A minibinder against a SnoaL-like domain

The surface that the binder covers combines leucine and aromatic side chains from the target's helices and strands with polar and charged ones from its helices and loops. The target is a SnoaL-like domain-containing protein from Pseudomonadota, and the binder is a helical protein of 90 residues. All structures and outcomes described here are computed predictions, and none comes from an experiment.

Target sequence: MGAEKMNRAAAECFVAAWCANWCRVDIEAVVAHLADNAEMRSPLALKLTDSPIVTGAENIRAYWQRAYGHVESADLKILNWSWDDTIARLTVWWQLDDTRASEFMDFDDAGRVVRSEAFYGK

Starting binder sequence: SAFMDSWHGRLDAIMKELAGSGIAEDDRRVLKRAIQIAFIFGYLLGDPLDLDGIYAGLNPAQQEGLEILQADPDFKRLIADYDAEYEASQ

Predicted structure:
């Protein structure tokens, strides 16, 4: 399927696919949703790469492989999500085991993720 | 850090040695995942590693696996190295 501008229906499908892909730790499937120049901010990136921002889909793939590439599966649950059509932003509340997080993902006009950041808690 | 570059491979090798214990593959995979997630999010959040909490969340076969690991010298060293990285990060 070619890239299309995101709307609420597409965001709902994206959330389901995103969750399924992370449950399988299918890093290539998750990377396929990124714009080539995507930016990702994460506190783990700061500790692994000395920068809290990883820029570029290839660099994000390498970071995810380093951090999670040996993990075979995850028990990721979507607690809730919202779509803001005015700025093309998906916000997801998710849980992995006992860790909760919120994460936003901004989409470009071709329906790819251009920016994301996760916020962690207990 | 050198620990962050090596710990996945070290854990993989330790879990391969555990395969000789008779603990089922599915239970060994759950145990390995629990340790991986604890390392990743413990390091990410700066929390001390909680092996007792991991143990309490496992079924009896998985708990037996963790008991074997806690007696294993390579696992003990991995935990010590994790603790050292945690202390250095404070």
């Amino acid at each position: 399927m070619g890239a299309e501008k995101m709307n609420r229906a597409a965001a709902e499908c994206f959330v389901a696919a995103w969750c399924a892909n992370w449950c399988r730790v299918d890093i290539e499937a998750v990377v396929a949703h990124l714009a080539d120049n995507a930016e990702m901010r994460s506190p783990l990136a700061l500790k692994l790469t000395d920068s809290p921002i990883v820029t570029g889909a290839e660099n994000i793939r390498a970071y995810w492989q380093r951090a999670y590439g040996h993990v075979e599966s995850a028990d990721l649950k979507i607690l809730n999500w919202s779509w803001d059509d005015t700025i093309a932003r998906l916000t997801v509340w998710w849980q992995l085991d006992d860790t909760r997080a919120s994460e936003f993902m901004d989409f470009d006009d071709a329906g790819r993720v251009v920016r994301s950041e996760a916020f962690y808690g207990k | 850090s050198a620990f962050m570059d090596s710990w996945h491979g070290r854990l993989d090798a330790i879990m391969k040695e555990l395969a000789g214990s008779g603990i089922a593959e599915d239970d060994r995979r759950v145990l390995k995942r629990a340790i991986q997630i604890a390392f990743i999010f413990g390091y990410l959040l700066g929390d001390p590693l909680d092996l007792d909490g991991i143990y309490a969340g496992l079924n009896p076969a998985q708990q037996e696996g963790l008991e074997i690991l806690q007696a294993d010298p390579d696992f003990k060293r991995l935990i010590a190295d994790y603790d050292a990285e945690y202390e250095a990060s404070q």

In the starting model, the binder meets the target mainly through its first two helices, while its Asp47, in the following loop, forms a salt bridge with target Lys122. Each trial mutates the running best, initially this design, and is compared with it.

Trial 1 makes I40W in helix 2, where the isoleucine rests against target Tyr68. The variant ranks lower. It has no reliable placement on the target, so new contacts cannot be assigned, but the indole ring may be too bulky for the space that isoleucine fills.

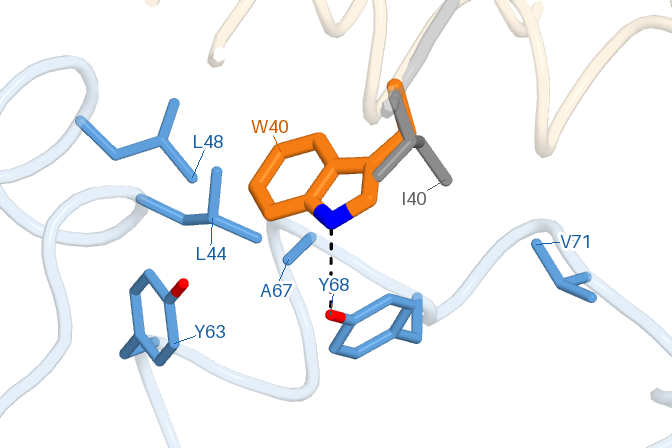
I40W beside target Tyr63, Ala67 and Tyr68, with the old side chain in gray, the new one in orange and target residues in blue. Dashes in these pictures mark polar contacts in a single prediction; a bond that most other predictions lack is treated as absent in the text.

Trial 2 introduces K76Q in helix 5, at a lysine with no persistent contact with the target. The ranking is essentially unchanged. Glutamine makes no lasting contact either, which suggests that this charge lies too far from the interface to matter.

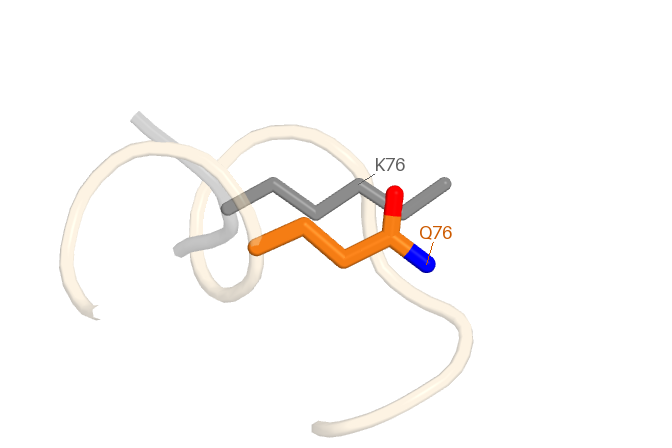
K76Q, with no target residue near enough to be drawn.

In trial 3, M4R replaces a helix 1 methionine that lies against target Leu48. The variant ranks about level with the starting design and is not kept. The arginine sits near the like charge of target Arg66, while binder Ile37 gains a contact with target Asp97, and these effects may offset each other.

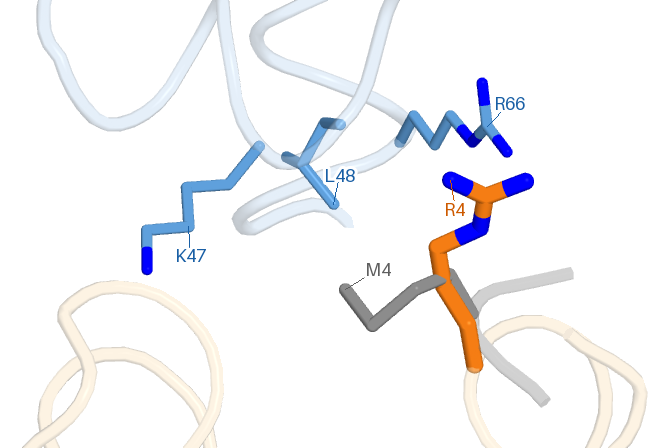
M4R with target Lys47, Leu48 and Arg66.

Trial 4 tests D5P, at a helix 1 aspartate that forms a salt bridge with target Arg66. The modelled interface deteriorates, and the binder's position becomes uncertain. Proline has neither the charge nor the backbone amide hydrogen, so it may both remove the ion pair and disturb the helix.

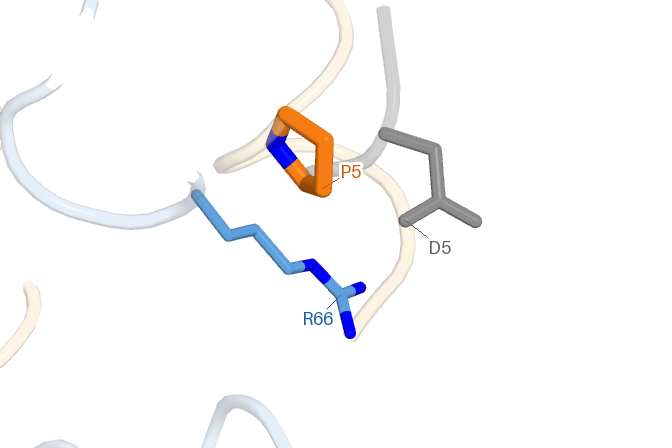
D5P beside target Arg66.

Trial 5 makes K32R in helix 2, where the lysine has no stable partner on the target. This variant ranks lower. No dependable bound arrangement emerges, and the contacts do not explain why so conservative an exchange is costly.

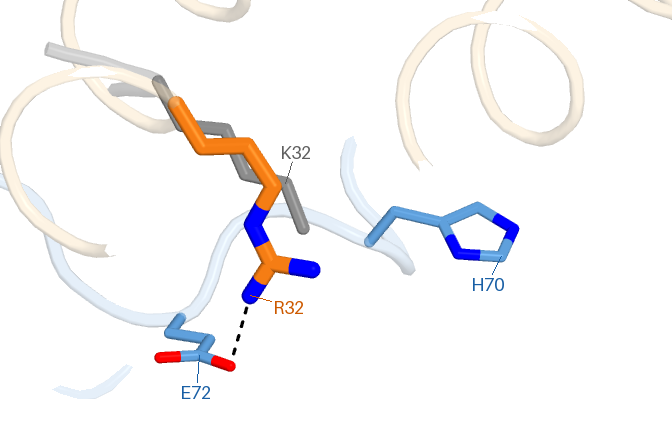
K32R with target His70 and Glu72.

In trial 6, Y43D replaces a helix 2 tyrosine that leans on target Lys47 and shares a backbone hydrogen bond with it. The modelled interface deteriorates, leaving no well-defined complex. Although aspartate could in principle pair with lysine, it probably cannot replace the broad surface that a ring offers to the lysine's aliphatic stem.

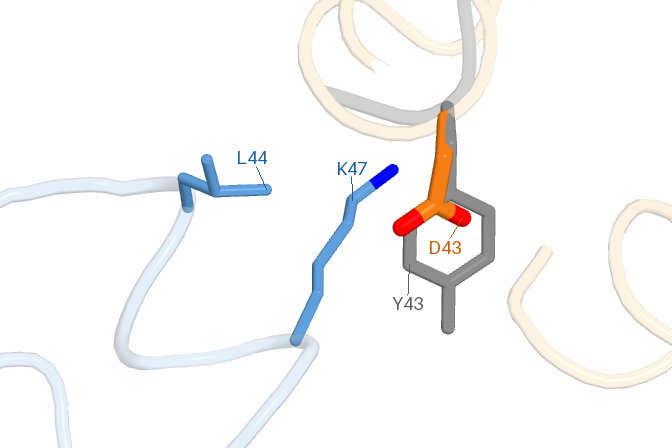
Y43D with target Leu44 and Lys47.

Trial 7 introduces R33L, at a helix 2 arginine paired with target Asp97 in a salt bridge. The variant ranks lower and cannot be placed with confidence. A likely reason is that leucine lacks the reach and polar tip needed to engage the target's loops.

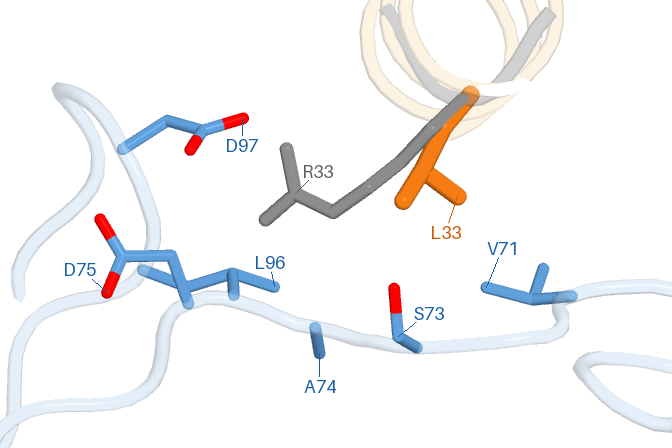
R33L, superimposed on the earlier design's pose, with target Ser73, Ala74 and Asp97.

Trial 8 makes H8N in helix 1, where the histidine sits against target His70. The modelled interface improves greatly, and this variant becomes the running best. Asparagine keeps the His70 contact, while binder Met4, Arg33 and Ile37 gain contacts with target Ala67, Ser73 and Leu96, respectively. Binder Asp5 loses its salt bridge to target Arg66, and binder Leu44 leaves target Tyr120. The smaller side chain may let both helices settle more favorably in this sequence background.

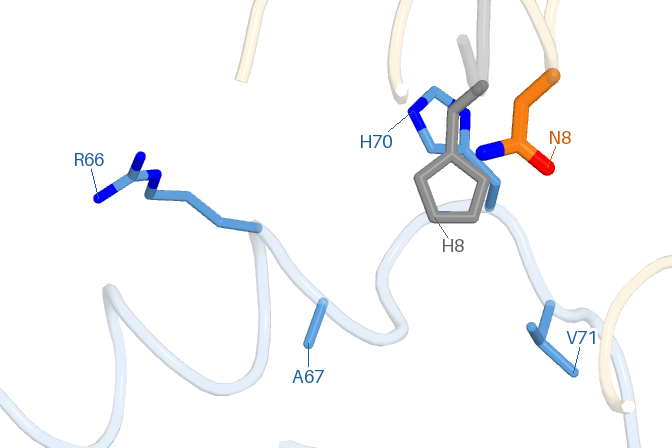
H8N with target Arg66, Ala67, His70 and Val71.

Trial 9 applies R33F/L45Y to helix 2 of the H8N design. Here binder Arg33 hydrogen-bonds to target Ser73 and lies against it and Ala74, while binder Leu45 touches target Leu44. The pair ranks far lower, with no trustworthy placement. Loss of the arginine's polar tip would agree with R33L, but crowding by either ring is also possible, and the two mutations cannot be separated.

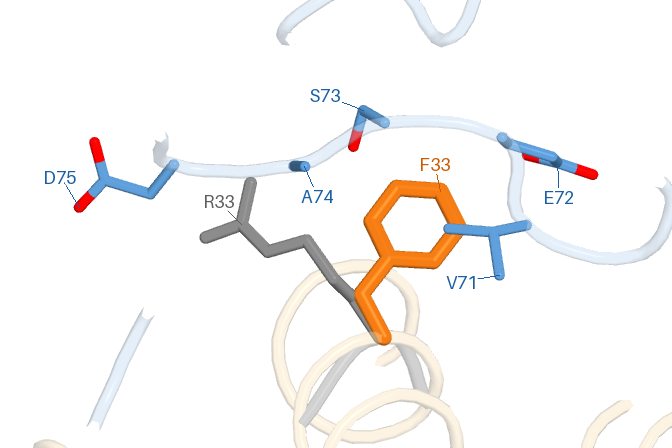
R33F, superimposed on the earlier design's pose, with target Glu72, Ser73 and Ala74.

Trial 10 tests M4V/Q36Y. Binder Met4 touches target Leu48 and Ala67, and Gln36, in helix 2, hydrogen-bonds to the backbone of target His70 and rests on Val71. The variant ranks lower. Val4 retains only Leu48, while Tyr36 bonds instead to the backbone of target Ala67 and touches Ala67, His70 and Val71. The binder shifts, gaining contacts through Ser1, Asp5 and Arg29, but its Ile40, Phe41 and Leu44 part from target Tyr68, Leu44 and Leu48, respectively. The lost hydrophobic packing probably outweighs the gains, though neither mutation can be blamed alone.

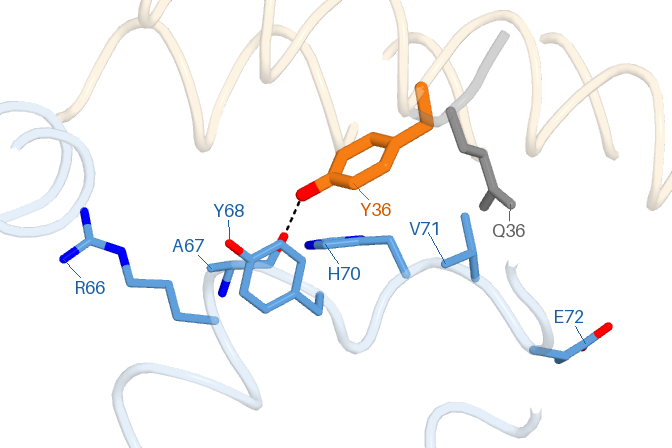
Q36Y with target Ala67, Tyr68, His70 and Val71.

Trial 11 changes only the glutamine that bonds to the target His70 backbone, through Q36G. The modelled interface deteriorates sharply. Glycine holds no lasting contact, and binder Arg33 loses its hydrogen bond to target Ser73. The glutamine seems to anchor helix 2 to this loop, and glycine may also loosen the helix.

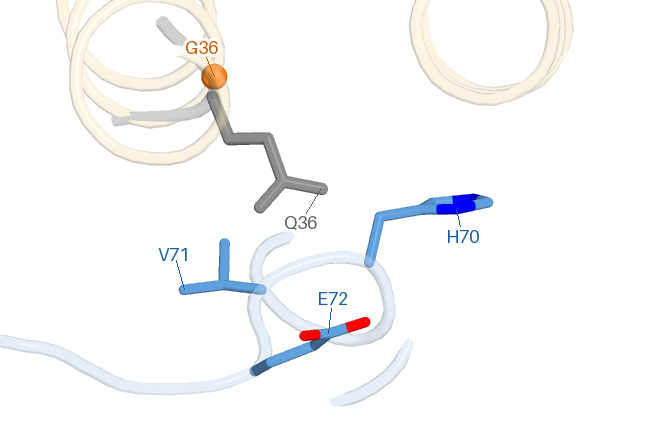
Q36G with target His70, Val71 and Glu72.

In trial 12, S1Q alters the binder's first residue, which only grazes target Leu48 and Arg66. The ranking holds about steady, and the mutation is not carried forward. Glutamine reaches Arg66 and lies against it, but a contact from a presumably mobile chain end may be worth little.

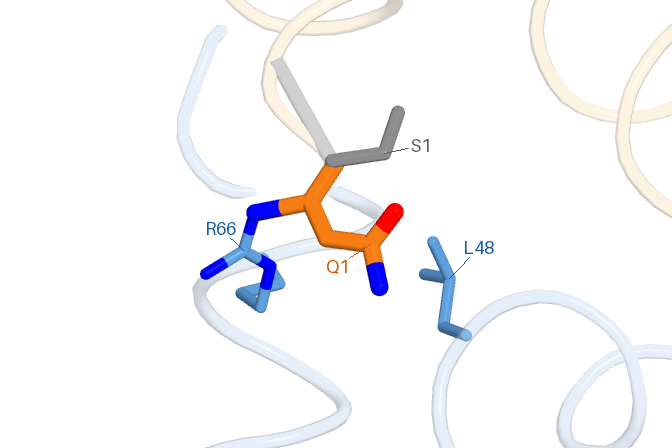
S1Q with target Leu48 and Arg66.

Trial 13 makes S1E at the same lightly engaged serine. There is no appreciable change in rank, so the running best stands. Glutamate merely brushes target Lys47, Leu48 and Arg66, suggesting that opposite charges nearby are not enough to secure a salt bridge.

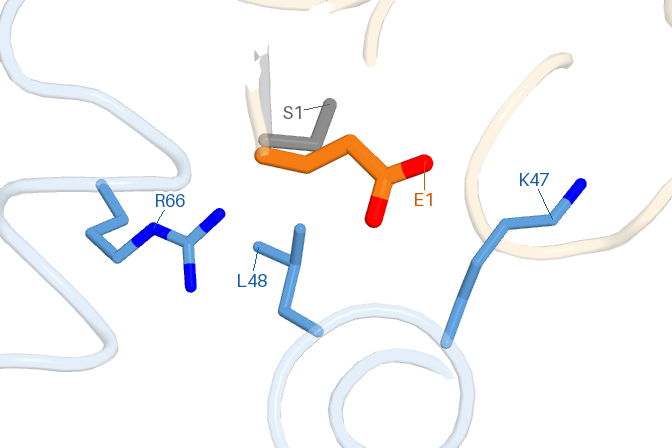
S1E with target Lys47, Leu48 and Arg66.

Trial 14 introduces M4V/N8G in helix 1, where Met4 meets target Leu48 and Ala67 and Asn8 meets His70. The result ranks far lower. Valine again keeps only Leu48, and glycine scarcely reaches His70. Binder Asp5, Asp12 and Leu44 gain contacts with target Arg66, His70 and Pro43, respectively, but binder Phe41 and Leu45 lose target Leu44, and binder Leu44 loses target Leu48. As in trial 10, weakened hydrophobic packing is a plausible cause, although the share of each mutation is unknown.

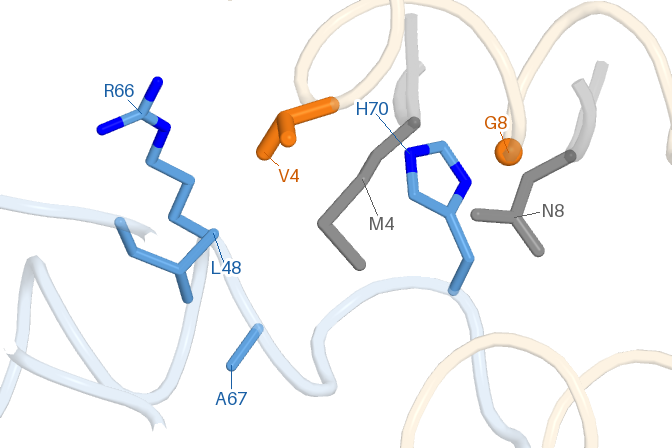
M4V/N8G with target Leu48, Arg66, Ala67 and His70.

Trial 15 tests Q36L, exchanging the glutamine that engages the target His70 backbone and Val71 for a nonpolar residue of similar size. A large deterioration of the modelled interface follows. Leucine touches both His70 and Val71, but its side chain cannot form a hydrogen bond. Together with the glycine and tyrosine variants, this points to the bond with the His70 backbone as the position's main contribution.

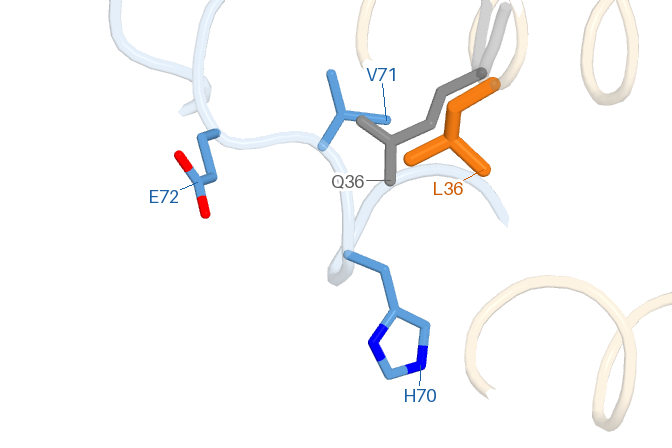
Q36L with target His70, Val71 and Glu72.

In trial 16, D5N neutralizes an aspartate that, in the running best, makes only glancing contact with target His70. The variant ranks lower, even though asparagine forms a hydrogen bond to His70. The contacts do not account for this, but a longer-range benefit from negative charge would fit both D5N and D5P.

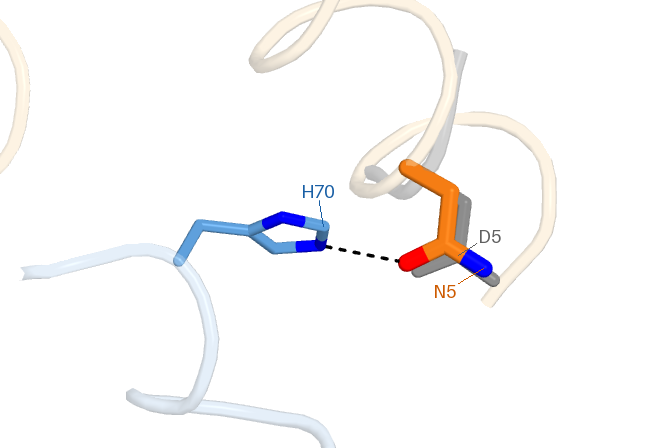
D5N beside target His70.

Trial 17 makes G53R in helix 3, at a glycine that hardly reaches target Asp98. The modelled interface improves, and G53R joins H8N in the running best. Arginine lies along Asp98 and forms a salt bridge with it, probably extending the interface to an acidic loop across a gap that glycine cannot span.

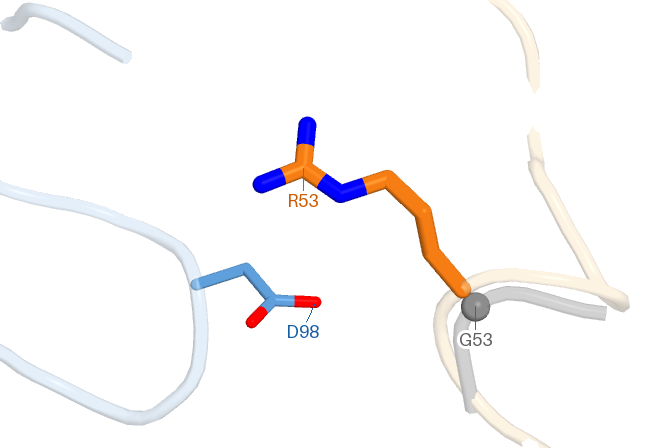
G53R beside target Asp98.

Trial 18 applies N8H/A34R, at the asparagine that contacts target His70 and a helix 2 alanine that just skims target Asp97. The variant ranks higher and becomes the running best. The restored histidine still meets His70, and Arg34 lies against Asp97 in a salt bridge. Binder Ile37 and Leu45 gain contacts with target Ala74 and Pro43, respectively. The new ion pair is a plausible contributor, but neither mutation is tested alone in this background, so it is unclear whether asparagine would retain its earlier advantage.

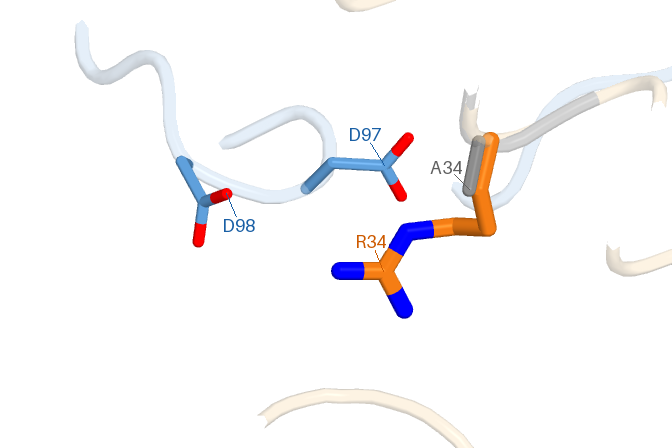
A34R with target Asp97 and Asp98.

The design from trial 18 is the best of the series. It differs from the start by A34R/G53R, ranks far higher than the start, and has a confidently predicted interface.

Final binder sequence: SAFMDSWHGRLDAIMKELAGSGIAEDDRRVLKRRIQIAFIFGYLLGDPLDLDRIYAGLNPAQQEGLEILQADPDFKRLIADYDAEYEASQ

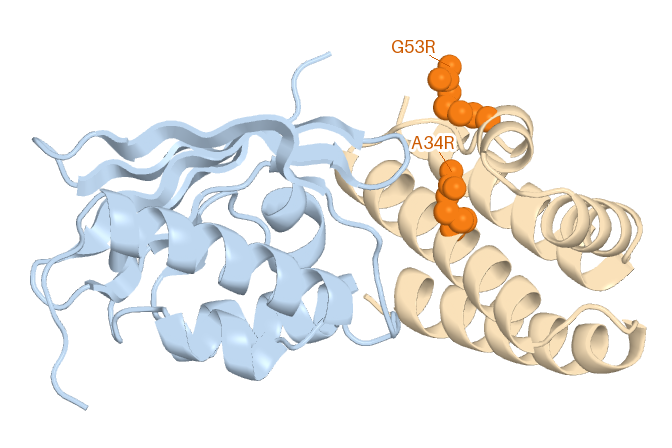
The whole final complex, with the target in pale blue, the binder in pale orange and the side chains that differ from the start as orange spheres.

Against this target, the predictions favor a hydrophobic face on helix 2. Binder Ile37 covers target Ala74 and Leu96, Ile40 meets target Tyr68, and the ring of Phe41 lies among target Leu44, Trp94, Leu96, Thr99 and Tyr120. Binder Tyr43, Leu44 and Leu45 cover the target's helical patch of Pro43, Leu44, Lys47 and Leu48. From helix 1, Met4 reaches target Leu48 and Ala67, and histidine or asparagine at position 8 meets target His70. Binder positions 37, 41 and 44 are never mutated, so their roles are inferred from contacts alone.

Around this face, the predictions favor polar side chains that reach specific partners: glutamine at binder position 36 for the target His70 backbone, arginine at 33 near target Ser73, and arginines at 34 and 53 toward target Asp97 and Asp98. In the final model, binder Arg34 and Asp47 form salt bridges, the latter with target Lys122, while Arg53 keeps only its packing contact. The predictions disfavor replacing binder Gln36, or placing leucine at 33, tryptophan at 40, aspartate at 43, proline or asparagine at 5 or, for unclear reasons, arginine at 32. They are largely indifferent to the changes tried at positions 1 and 76, and they count against variants that gain peripheral contacts while giving up hydrophobic packing along helix 2.